Nanobody substitutions against an FeS cluster biogenesis domain protein

The starting design is a 121-residue nanobody that sits against a bacterial FeS cluster biogenesis domain-containing protein, touching it with all three CDR loops and a stretch of framework. All structures and outcomes here are computed rather than measured, and reflect how a structure prediction model rates each variant's interface.

Target sequence: MFGLTTDEVKVTAAAREHLKRVVGGHAGLRLMILKGKGCGGNEYDLRGVTNDTIDPTDDRLEVEEGLTIFIPKTDVLMLFGTTIDYVEDSVGNRRIEIINPNEKGKCGCGLSVSF

Starting nanobody: QVQLVESGGGSVQAGGSLRLSCAASGYIFGPLNSAWFRQAPGKGDERVAVIRPKQHMKNYADSVKGRFTISQDNAKNTVYLQMNSLKPEDTALYYCASNGRKHDDTGQPNWGQGTQVTVSS

This is the structural model for those sequences.
Amino acid sequence: MFGLTTDEVKVTAAAREHLKRVVGGHAGLRLMILKGKGCGGNEYDLRGVTNDTIDPTDDRLEVEEGLTIFIPKTDVLMLFGTTIDYVEDSVGNRRIEIINPNEKGKCGCGLSVSF
Amino acid sequence: QVQLVESGGGSVQAGGSLRLSCAASGYIFGPLNSAWFRQAPGKGDERVAVIRPKQHMKNYADSVKGRFTISQDNAKNTVYLQMNSLKPEDTALYYCASNGRKHDDTGQPNWGQGTQVTVSS
Repeated sequence: MFGLTTDEVKVTAAAREHLKRVVGGHAGLRLMILKGKGCGGNEYDLRGVTNDTIDPTDDRLEVEEGLTIFIPKTDVLMLFGTTIDYVEDSVGNRRIEIINPNEKGKCGCGLSVSF
Repeated sequence: QVQLVESGGGSVQAGGSLRLSCAASGYIFGPLNSAWFRQAPGKGDERVAVIRPKQHMKNYADSVKGRFTISQDNAKNTVYLQMNSLKPEDTALYYCASNGRKHDDTGQPNWGQGTQVTVSS
């Protein structure tokens, strides 16, 4: 029922290209904040969903044909203004990066965040 | 504990105005994102407005754009929804939410109970 726009949650061109491959035959990808993780207390999770597993109360971001991002109603306010990017580190490894202005900080391990 | 309490609802004729308030206790709005939602009978929820203080931005549903304004008063620890040019289709239970978290919280947002707005033609 709820719709998001790319002004509210952004997905860079590099991320779109990568995530379309990740989605495969699924209905889309679900971006969540997992609680009780690491030293920061929270971690992001991005996983495939099927039509059978879609939560009807999720917000939906139609990024482009073949890529829909779902966000739980409970997480969406924490994720407003987020950019989903696909980046390469100094040694050539590539990963999805969640750039969220609502974070208070990241843990020293780099995997968990505080809000 | 942590609570959001809405007020300012009521009955009004089409074309009228109302100002809703969402007052927080147990935490401070400050830099947190907040939103107003509405639920009409027999329909799903609609997110009508979002305020993002850190980015100095506001977002509105197309159905209310130009008529509704969300705002925040940090001195009063209150988020507002100014509703102008009201229409019968704006009739709903209006409730607020915030991305504020309890001190021992697992990251769940806080939800208000809602205030009824009824717009008669």

Numbering is sequential along each chain, without an antibody numbering scheme. The nanobody gathers around a short target helix running from Lys73 to Met78. Binder Asn33, Ala35, Val50 and Asn99 surround target Leu77, while binder Arg47, Val50, Arg52 and Asn59 lie against target Phe80. In the framework, Phe37 meets target Phe2, and Asp45 and Arg47 form salt bridges with target Lys73 and Asp59, respectively. CDR2 also reaches target Pro101. Each candidate is built on the baseline, the best design so far, and compared with it.

Gly107 to Tyr, in CDR3, scores above the starting design. The glycine only grazes target Thr74, whereas the tyrosine lies against target Lys35 and Met78 and hydrogen bonds to the Thr74 backbone. An aromatic ring suits the methionine and the hydrocarbon stem of the lysine, which probably accounts for the gain. Elsewhere, binder Asp105 picks up a salt bridge to target Lys104, and binder Arg47 leaves target Phe2. Tyr107 joins the baseline.

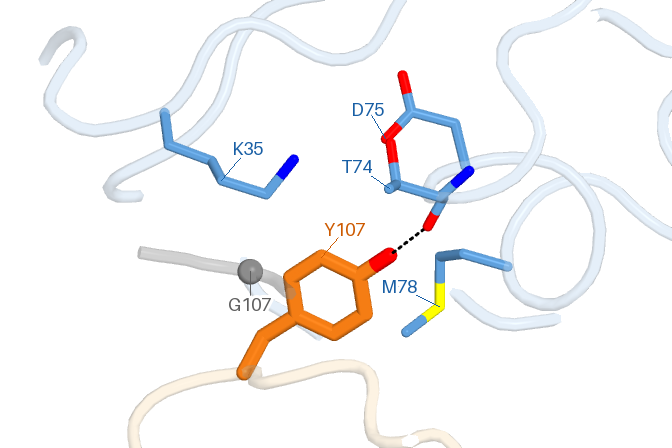
Gly107 to Tyr beside target Lys35, Thr74, Asp75 and Met78, with the old residue in gray, the new one in orange and the target's residues in blue. Throughout, dashed lines are the polar contacts of just the one model drawn; the text follows the consensus of the predictions, so the two can differ.

Tyr107 to Lys scores far below the baseline. The model cannot place this candidate on the target with confidence, so its contacts are unknown. A likely cause is that lysine gives up the ring against target Met78 and brings a positive charge close to target Lys35.

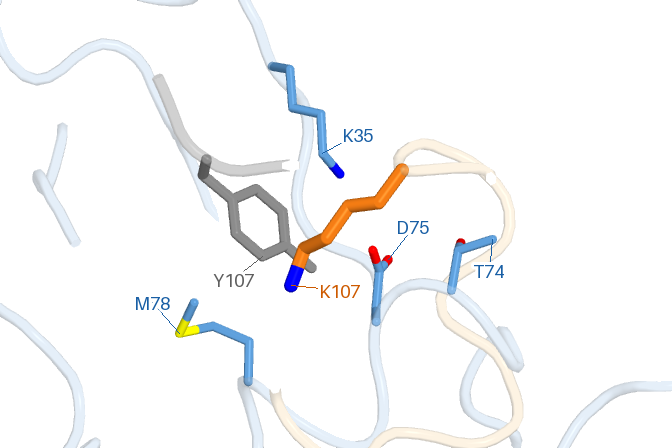
Tyr107 to Lys, overlaid on the earlier pose, with target Lys35, Thr74, Asp75 and Met78.

Asn33 to Val, in CDR1, is predicted to destabilize the complex. The asparagine both touches target Leu77 and hydrogen bonds to its backbone. No reliable binding arrangement emerges with valine, which is similar in size but has no polar group to keep that bond.

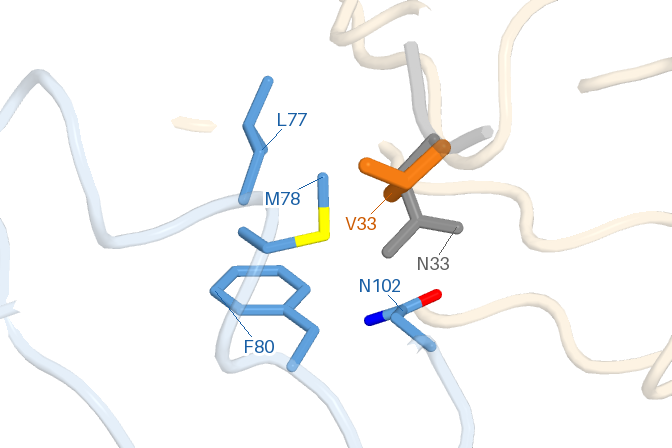
Asn33 to Val near target Leu77, Met78, Phe80 and Asn102.

Gln55 to Asn, in CDR2, also scores below the baseline. The glutamine rests on target Pro101, and the variant's position on the target is uncertain. Asparagine keeps the amide but is one carbon shorter, so reach may matter here.

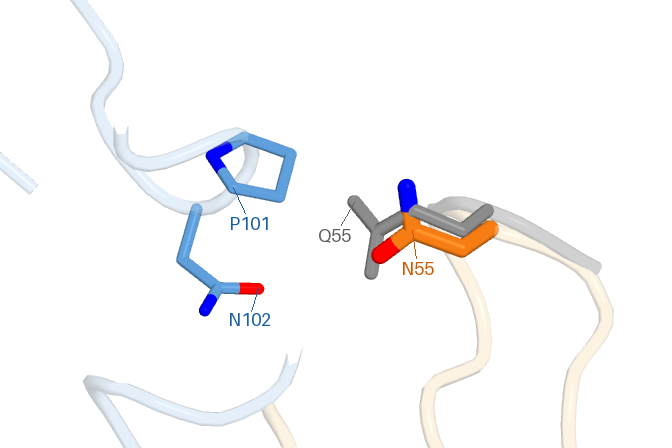
Gln55 to Asn next to target Pro101 and Asn102.

With Asn33 to Gly, the complex is predicted to be less stable. The model again settles on no dependable arrangement. Glycine removes the side chain that meets target Leu77 and, like valine, offers no amide for the backbone hydrogen bond.

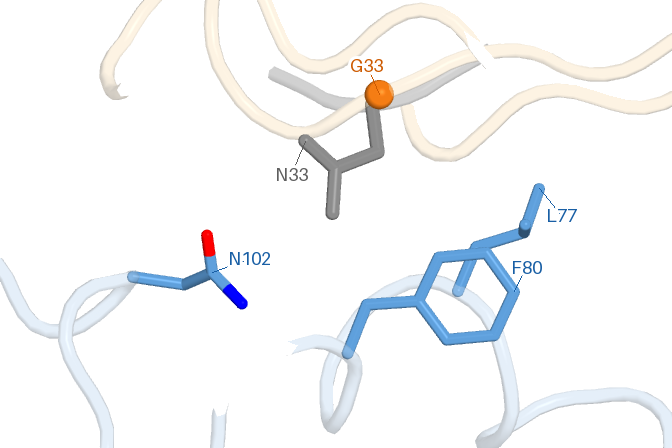
Asn33 to Gly with target Leu77, Phe80 and Asn102.

Gln55 to Tyr together with Asp105 to Gln scores below the baseline. The first substitution puts a bulky ring where glutamine meets target Pro101, and the second removes the CDR3 charge that pairs with target Lys104. The placement is too uncertain to read, and this candidate cannot separate the two effects.

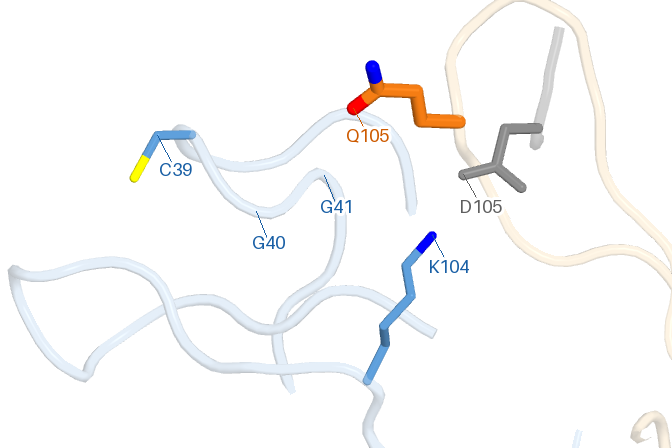
Asp105 to Gln, overlaid on the earlier pose, near target Cys39, Gly40, Gly41 and Lys104.

Pro109 to Leu, in CDR3, is predicted to stabilize the complex by a large margin. In the baseline the proline hardly reaches target Thr74, while leucine sits against it. Binder Asn99 also gains a hydrogen bond to the target Met78 backbone, Thr106 meets target Asn42, and Tyr107 hydrogen bonds to target Lys35, although framework Tyr95 loses its bond to target Lys73. A longer nonpolar side chain and release from proline's backbone constraint may together let the loop seat more closely. Leu109 is carried forward with Tyr107.

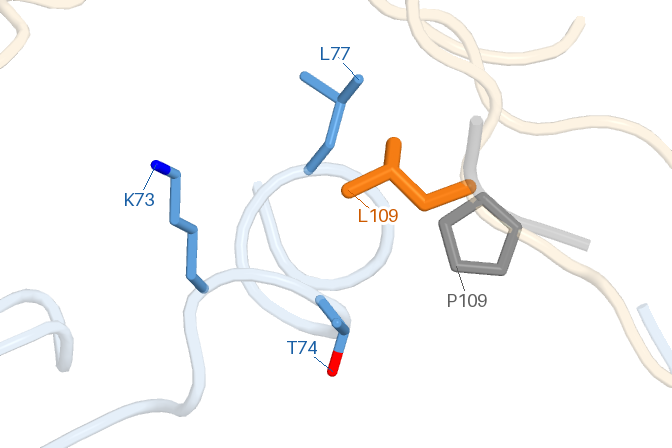
Pro109 to Leu beside target Lys73, Thr74 and Leu77.

Gln55 to Tyr, on its own, scores far below this baseline. The glutamine now hydrogen bonds to target Asn102 as well as touching Pro101, and the tyrosine variant has no trustworthy placement. Since both a shorter amide and a larger ring fare worse, the site seems to suit glutamine's particular length and polar tip.

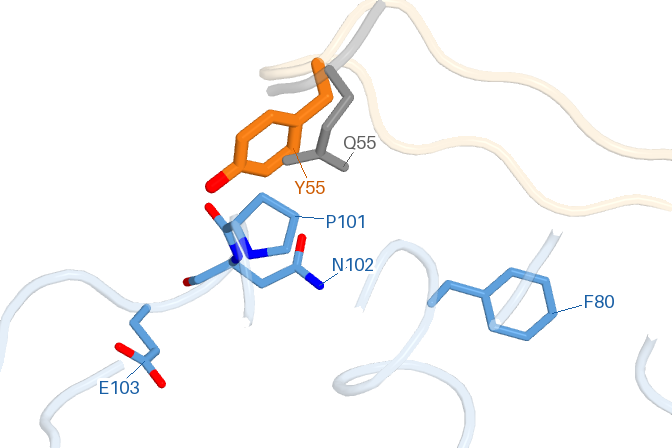
Gln55 to Tyr, overlaid on the earlier pose, with target Phe80, Pro101, Asn102 and Glu103.

Tyr107 to Val is predicted to destabilize the complex. In the current baseline, the tyrosine lies among target Ile33, Lys35, Met78 and Phe115 and hydrogen bonds to Lys35 and Asp75. Valine keeps contact with Lys35, Met78 and Phe115, and its backbone bonds to target Asn42, but it misses Ile33 and both of the tyrosine's hydrogen bonds. Binder Arg101, Asp105 and Thr106 also lose contacts. A small hydrophobic group apparently does only part of the job.

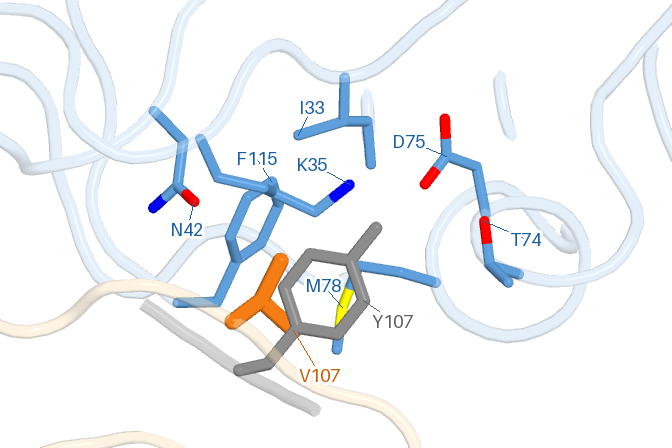
Tyr107 to Val among target Ile33, Lys35, Asn42, Asp75, Met78 and Phe115.

Pairing Asn33 to Gln with Gln55 to Tyr scores far below the baseline. Gln33 trades the contacts with target Leu77 for contact with Met78 and a hydrogen bond to Asn102. Tyr55 stays on target Pro101 and bonds to its backbone, but loses Asn102. Binder Lys54 and Asn99 lose hydrogen bonds to the target backbone as well. Tyr55 alone already carries a large penalty, so the effect of Gln33 is unclear.

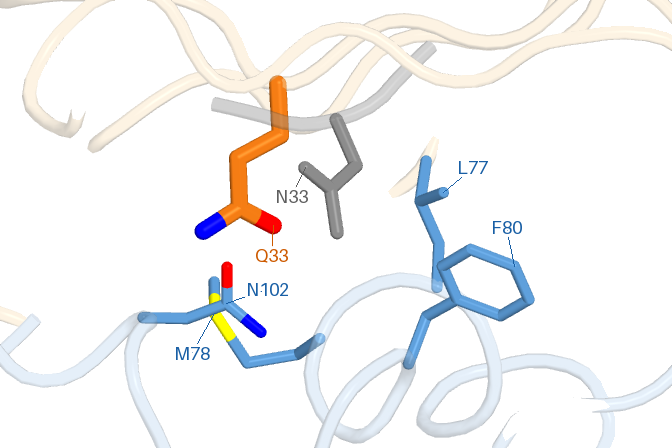
Asn33 to Gln near target Leu77, Met78, Phe80 and Asn102.

Leu109 to Lys brings a large predicted loss of stability. Where leucine rests on target Thr74, lysine finds no lasting partner, and binder Asn99, Arg101 and Asp105 each lose a contact. This suggests that removing proline is not enough, and that a nonpolar side chain here helps hold CDR3 against the target.

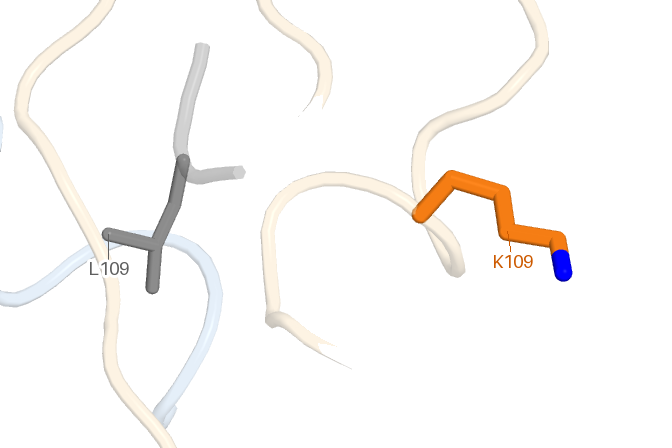
Leu109 to Lys, with the old binder overlaid on the new pose and no target residue close enough to draw.

Arg101 to Tyr plus Tyr107 to Leu, both in CDR3, scores far below the baseline. Tyr101 preserves the arginine's contact and backbone hydrogen bond with target Phe115, and removes a positive charge near target Lys104. Leu107 retains only target Met78 and Phe115, giving up Ile33, Lys35 and Asp75. Binder Lys54, Asn99 and Asp105 also lose hydrogen bonds. The losses at position 107 resemble those with valine, but neither substitution is tested alone.

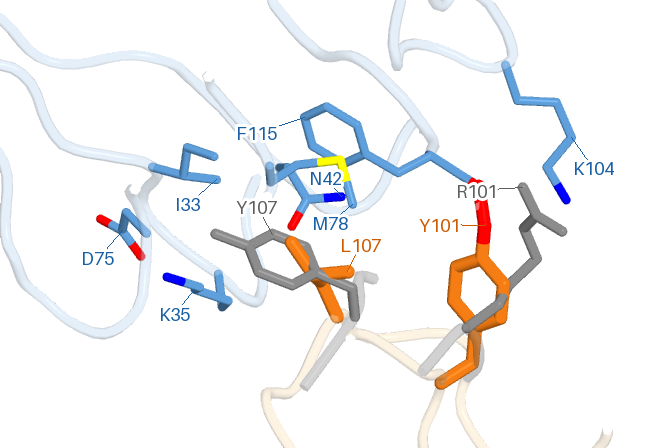
Tyr107 to Leu and Arg101 to Tyr, with target Ile33, Lys35, Asp75, Met78, Lys104 and Phe115.

Ser34 to Tyr, in CDR1, is predicted to destabilize the complex greatly. The serine only brushes target Leu77, and the tyrosine makes no consistent target contact. Farther away, binder Lys54 and Arg101 lose hydrogen bonds to the backbones of target Glu103 and Phe115, respectively. The local contacts do not explain so large a drop, though the ring may disturb the nanobody's own packing.

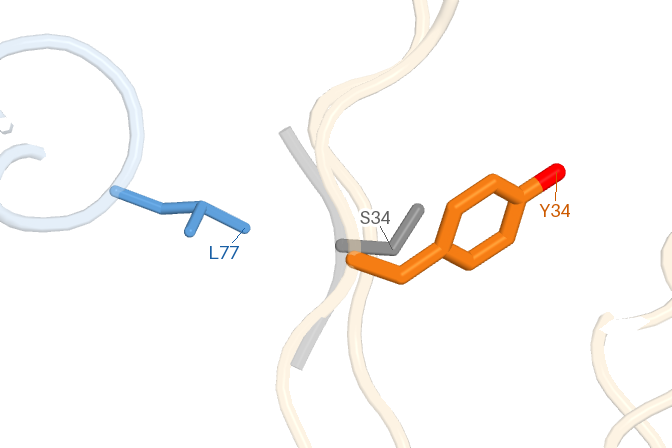
Ser34 to Tyr next to target Leu77.

Lys54 to Asp, in CDR2, scores below the baseline. The lysine hydrogen bonds to the backbone at target Pro101 and Glu103, and aspartate loses both bonds, plausibly because it is short and cannot donate to carbonyl oxygens. Binder Arg47 shifts from target Phe80 toward Gly3 and Glu8, Arg52 gains contact with target Pro101, and Thr106 leaves target Asn42. The new contacts do not appear to compensate.

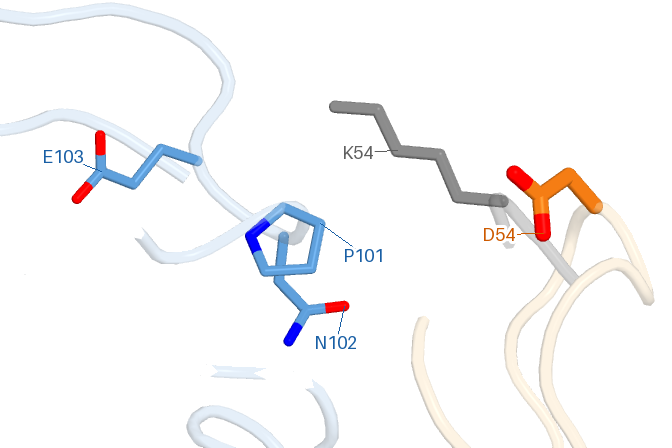
Lys54 to Asp beside target Pro101, Asn102 and Glu103.

For Lys54 to Tyr, the score falls far below the baseline. The same two backbone bonds disappear, the ring finds no stable contact, and binder Arg47 again forms a salt bridge with target Glu8. Both results suggest that this target loop favors a long, flexible hydrogen bond donor.

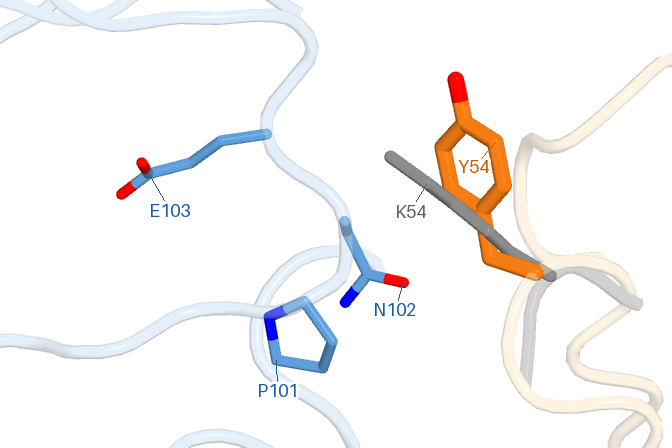
Lys54 to Tyr beside target Pro101, Asn102 and Glu103.

Met57 to Arg combined with Asp105 to Gly is predicted to stabilize the complex. Position 57, in CDR2, has no persistent target contact with either side chain. Gly105 keeps the backbone hydrogen bond to target Asn42 but gives up the aspartate's salt bridge to Lys104, contact with Ser114 and backbone bond to Phe115. The contacts do not explain the gain, and neither substitution can be credited alone. Both enter the baseline.

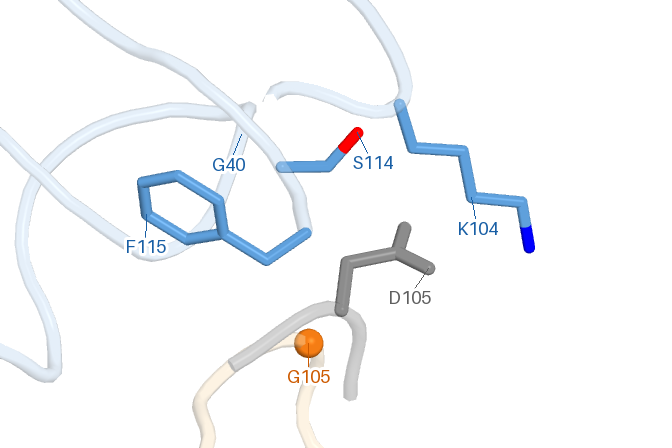
Asp105 to Gly near target Gly40, Lys104, Ser114 and Phe115.

Gly100 to Ser, in CDR3, scores about level with the baseline. Neither residue keeps a contact with the target, so the small added side chain seems to be tolerated without contributing. The baseline retains glycine.

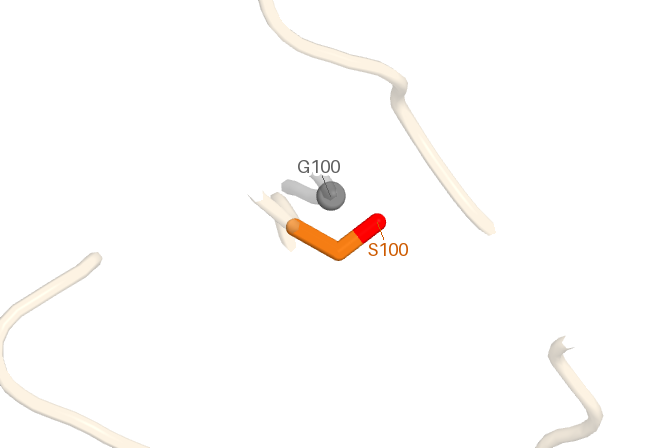
Gly100 to Ser, with no target residue near enough to draw.

Asn33 to Leu scores far below the baseline. No credible placement results, although leucine might seem a natural neighbor for target Leu77. As with valine and glycine, the missing amide and its bond to the Leu77 backbone offer the simplest explanation.

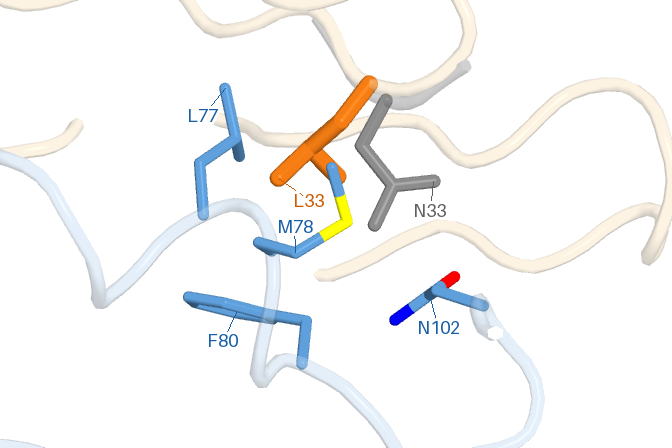
Asn33 to Leu, overlaid on the earlier pose, with target Leu77, Met78, Phe80 and Asn102.

Ser34 to Met together with Asn99 to Ala is predicted to destabilize the complex. Met34 holds no target contact. In CDR3, Ala99 still touches target Met78 but lacks the asparagine's bond to that residue's backbone and its contact with Leu77. Binder Asn33 also loses its packing against target Leu77, and Arg101 its bond to target Phe115. A looser hold on the helix may be responsible, but the two substitutions cannot be told apart.

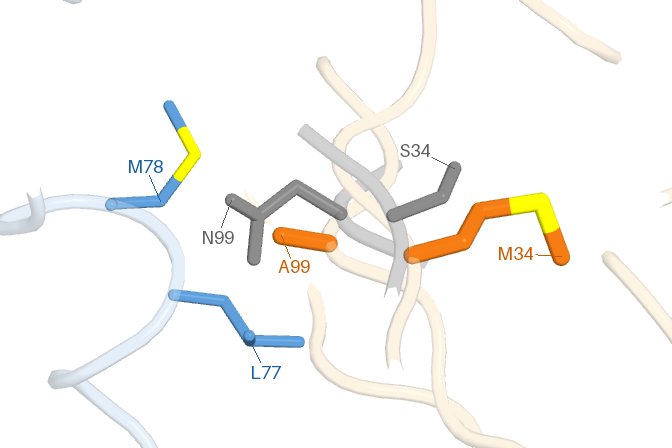
Asn99 to Ala and Ser34 to Met beside target Leu77 and Met78.

The best design overall carries Met57 to Arg, Asp105 to Gly, Gly107 to Tyr and Pro109 to Leu. It scores far above the starting design, and its predicted interface is moderately confident.

Final nanobody: QVQLVESGGGSVQAGGSLRLSCAASGYIFGPLNSAWFRQAPGKGDERVAVIRPKQHRKNYADSVKGRFTISQDNAKNTVYLQMNSLKPEDTALYYCASNGRKHDGTYQLNWGQGTQVTVSS

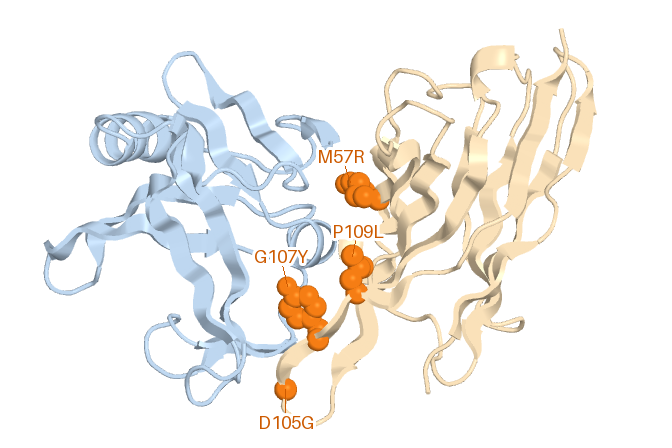
The whole final complex, with the target in pale blue, the nanobody in pale orange and the side chains that differ from the start as orange spheres.

Against this target, the predictions favor a CDR3 that covers the short helix and the strand beside it. Binder position 107 does best with tyrosine, which combines a ring against target Ile33, Lys35, Met78 and Phe115 with a hydrogen bond to Asp75. Position 109 favors nonpolar leucine against target Thr74 and Leu77. Around these, the predictions favor polar side chains of the right length: Asn33 for the target Leu77 backbone, Lys54 for the Pro101 and Glu103 backbone, Gln55 for Asn102 and, less certainly, Asn99 for the Met78 backbone. Arg57 and Gly105 are supported only as a pair, and the framework contacts with target Phe2, Asp59, Lys73 and Phe80 persist but are untested. The predictions argue against lysine at 107 or 109, a smaller aliphatic residue at 107, bulk at 34, tyrosine at 54 or 55, aspartate at 54, shortening Gln55 and removing the amide at 33.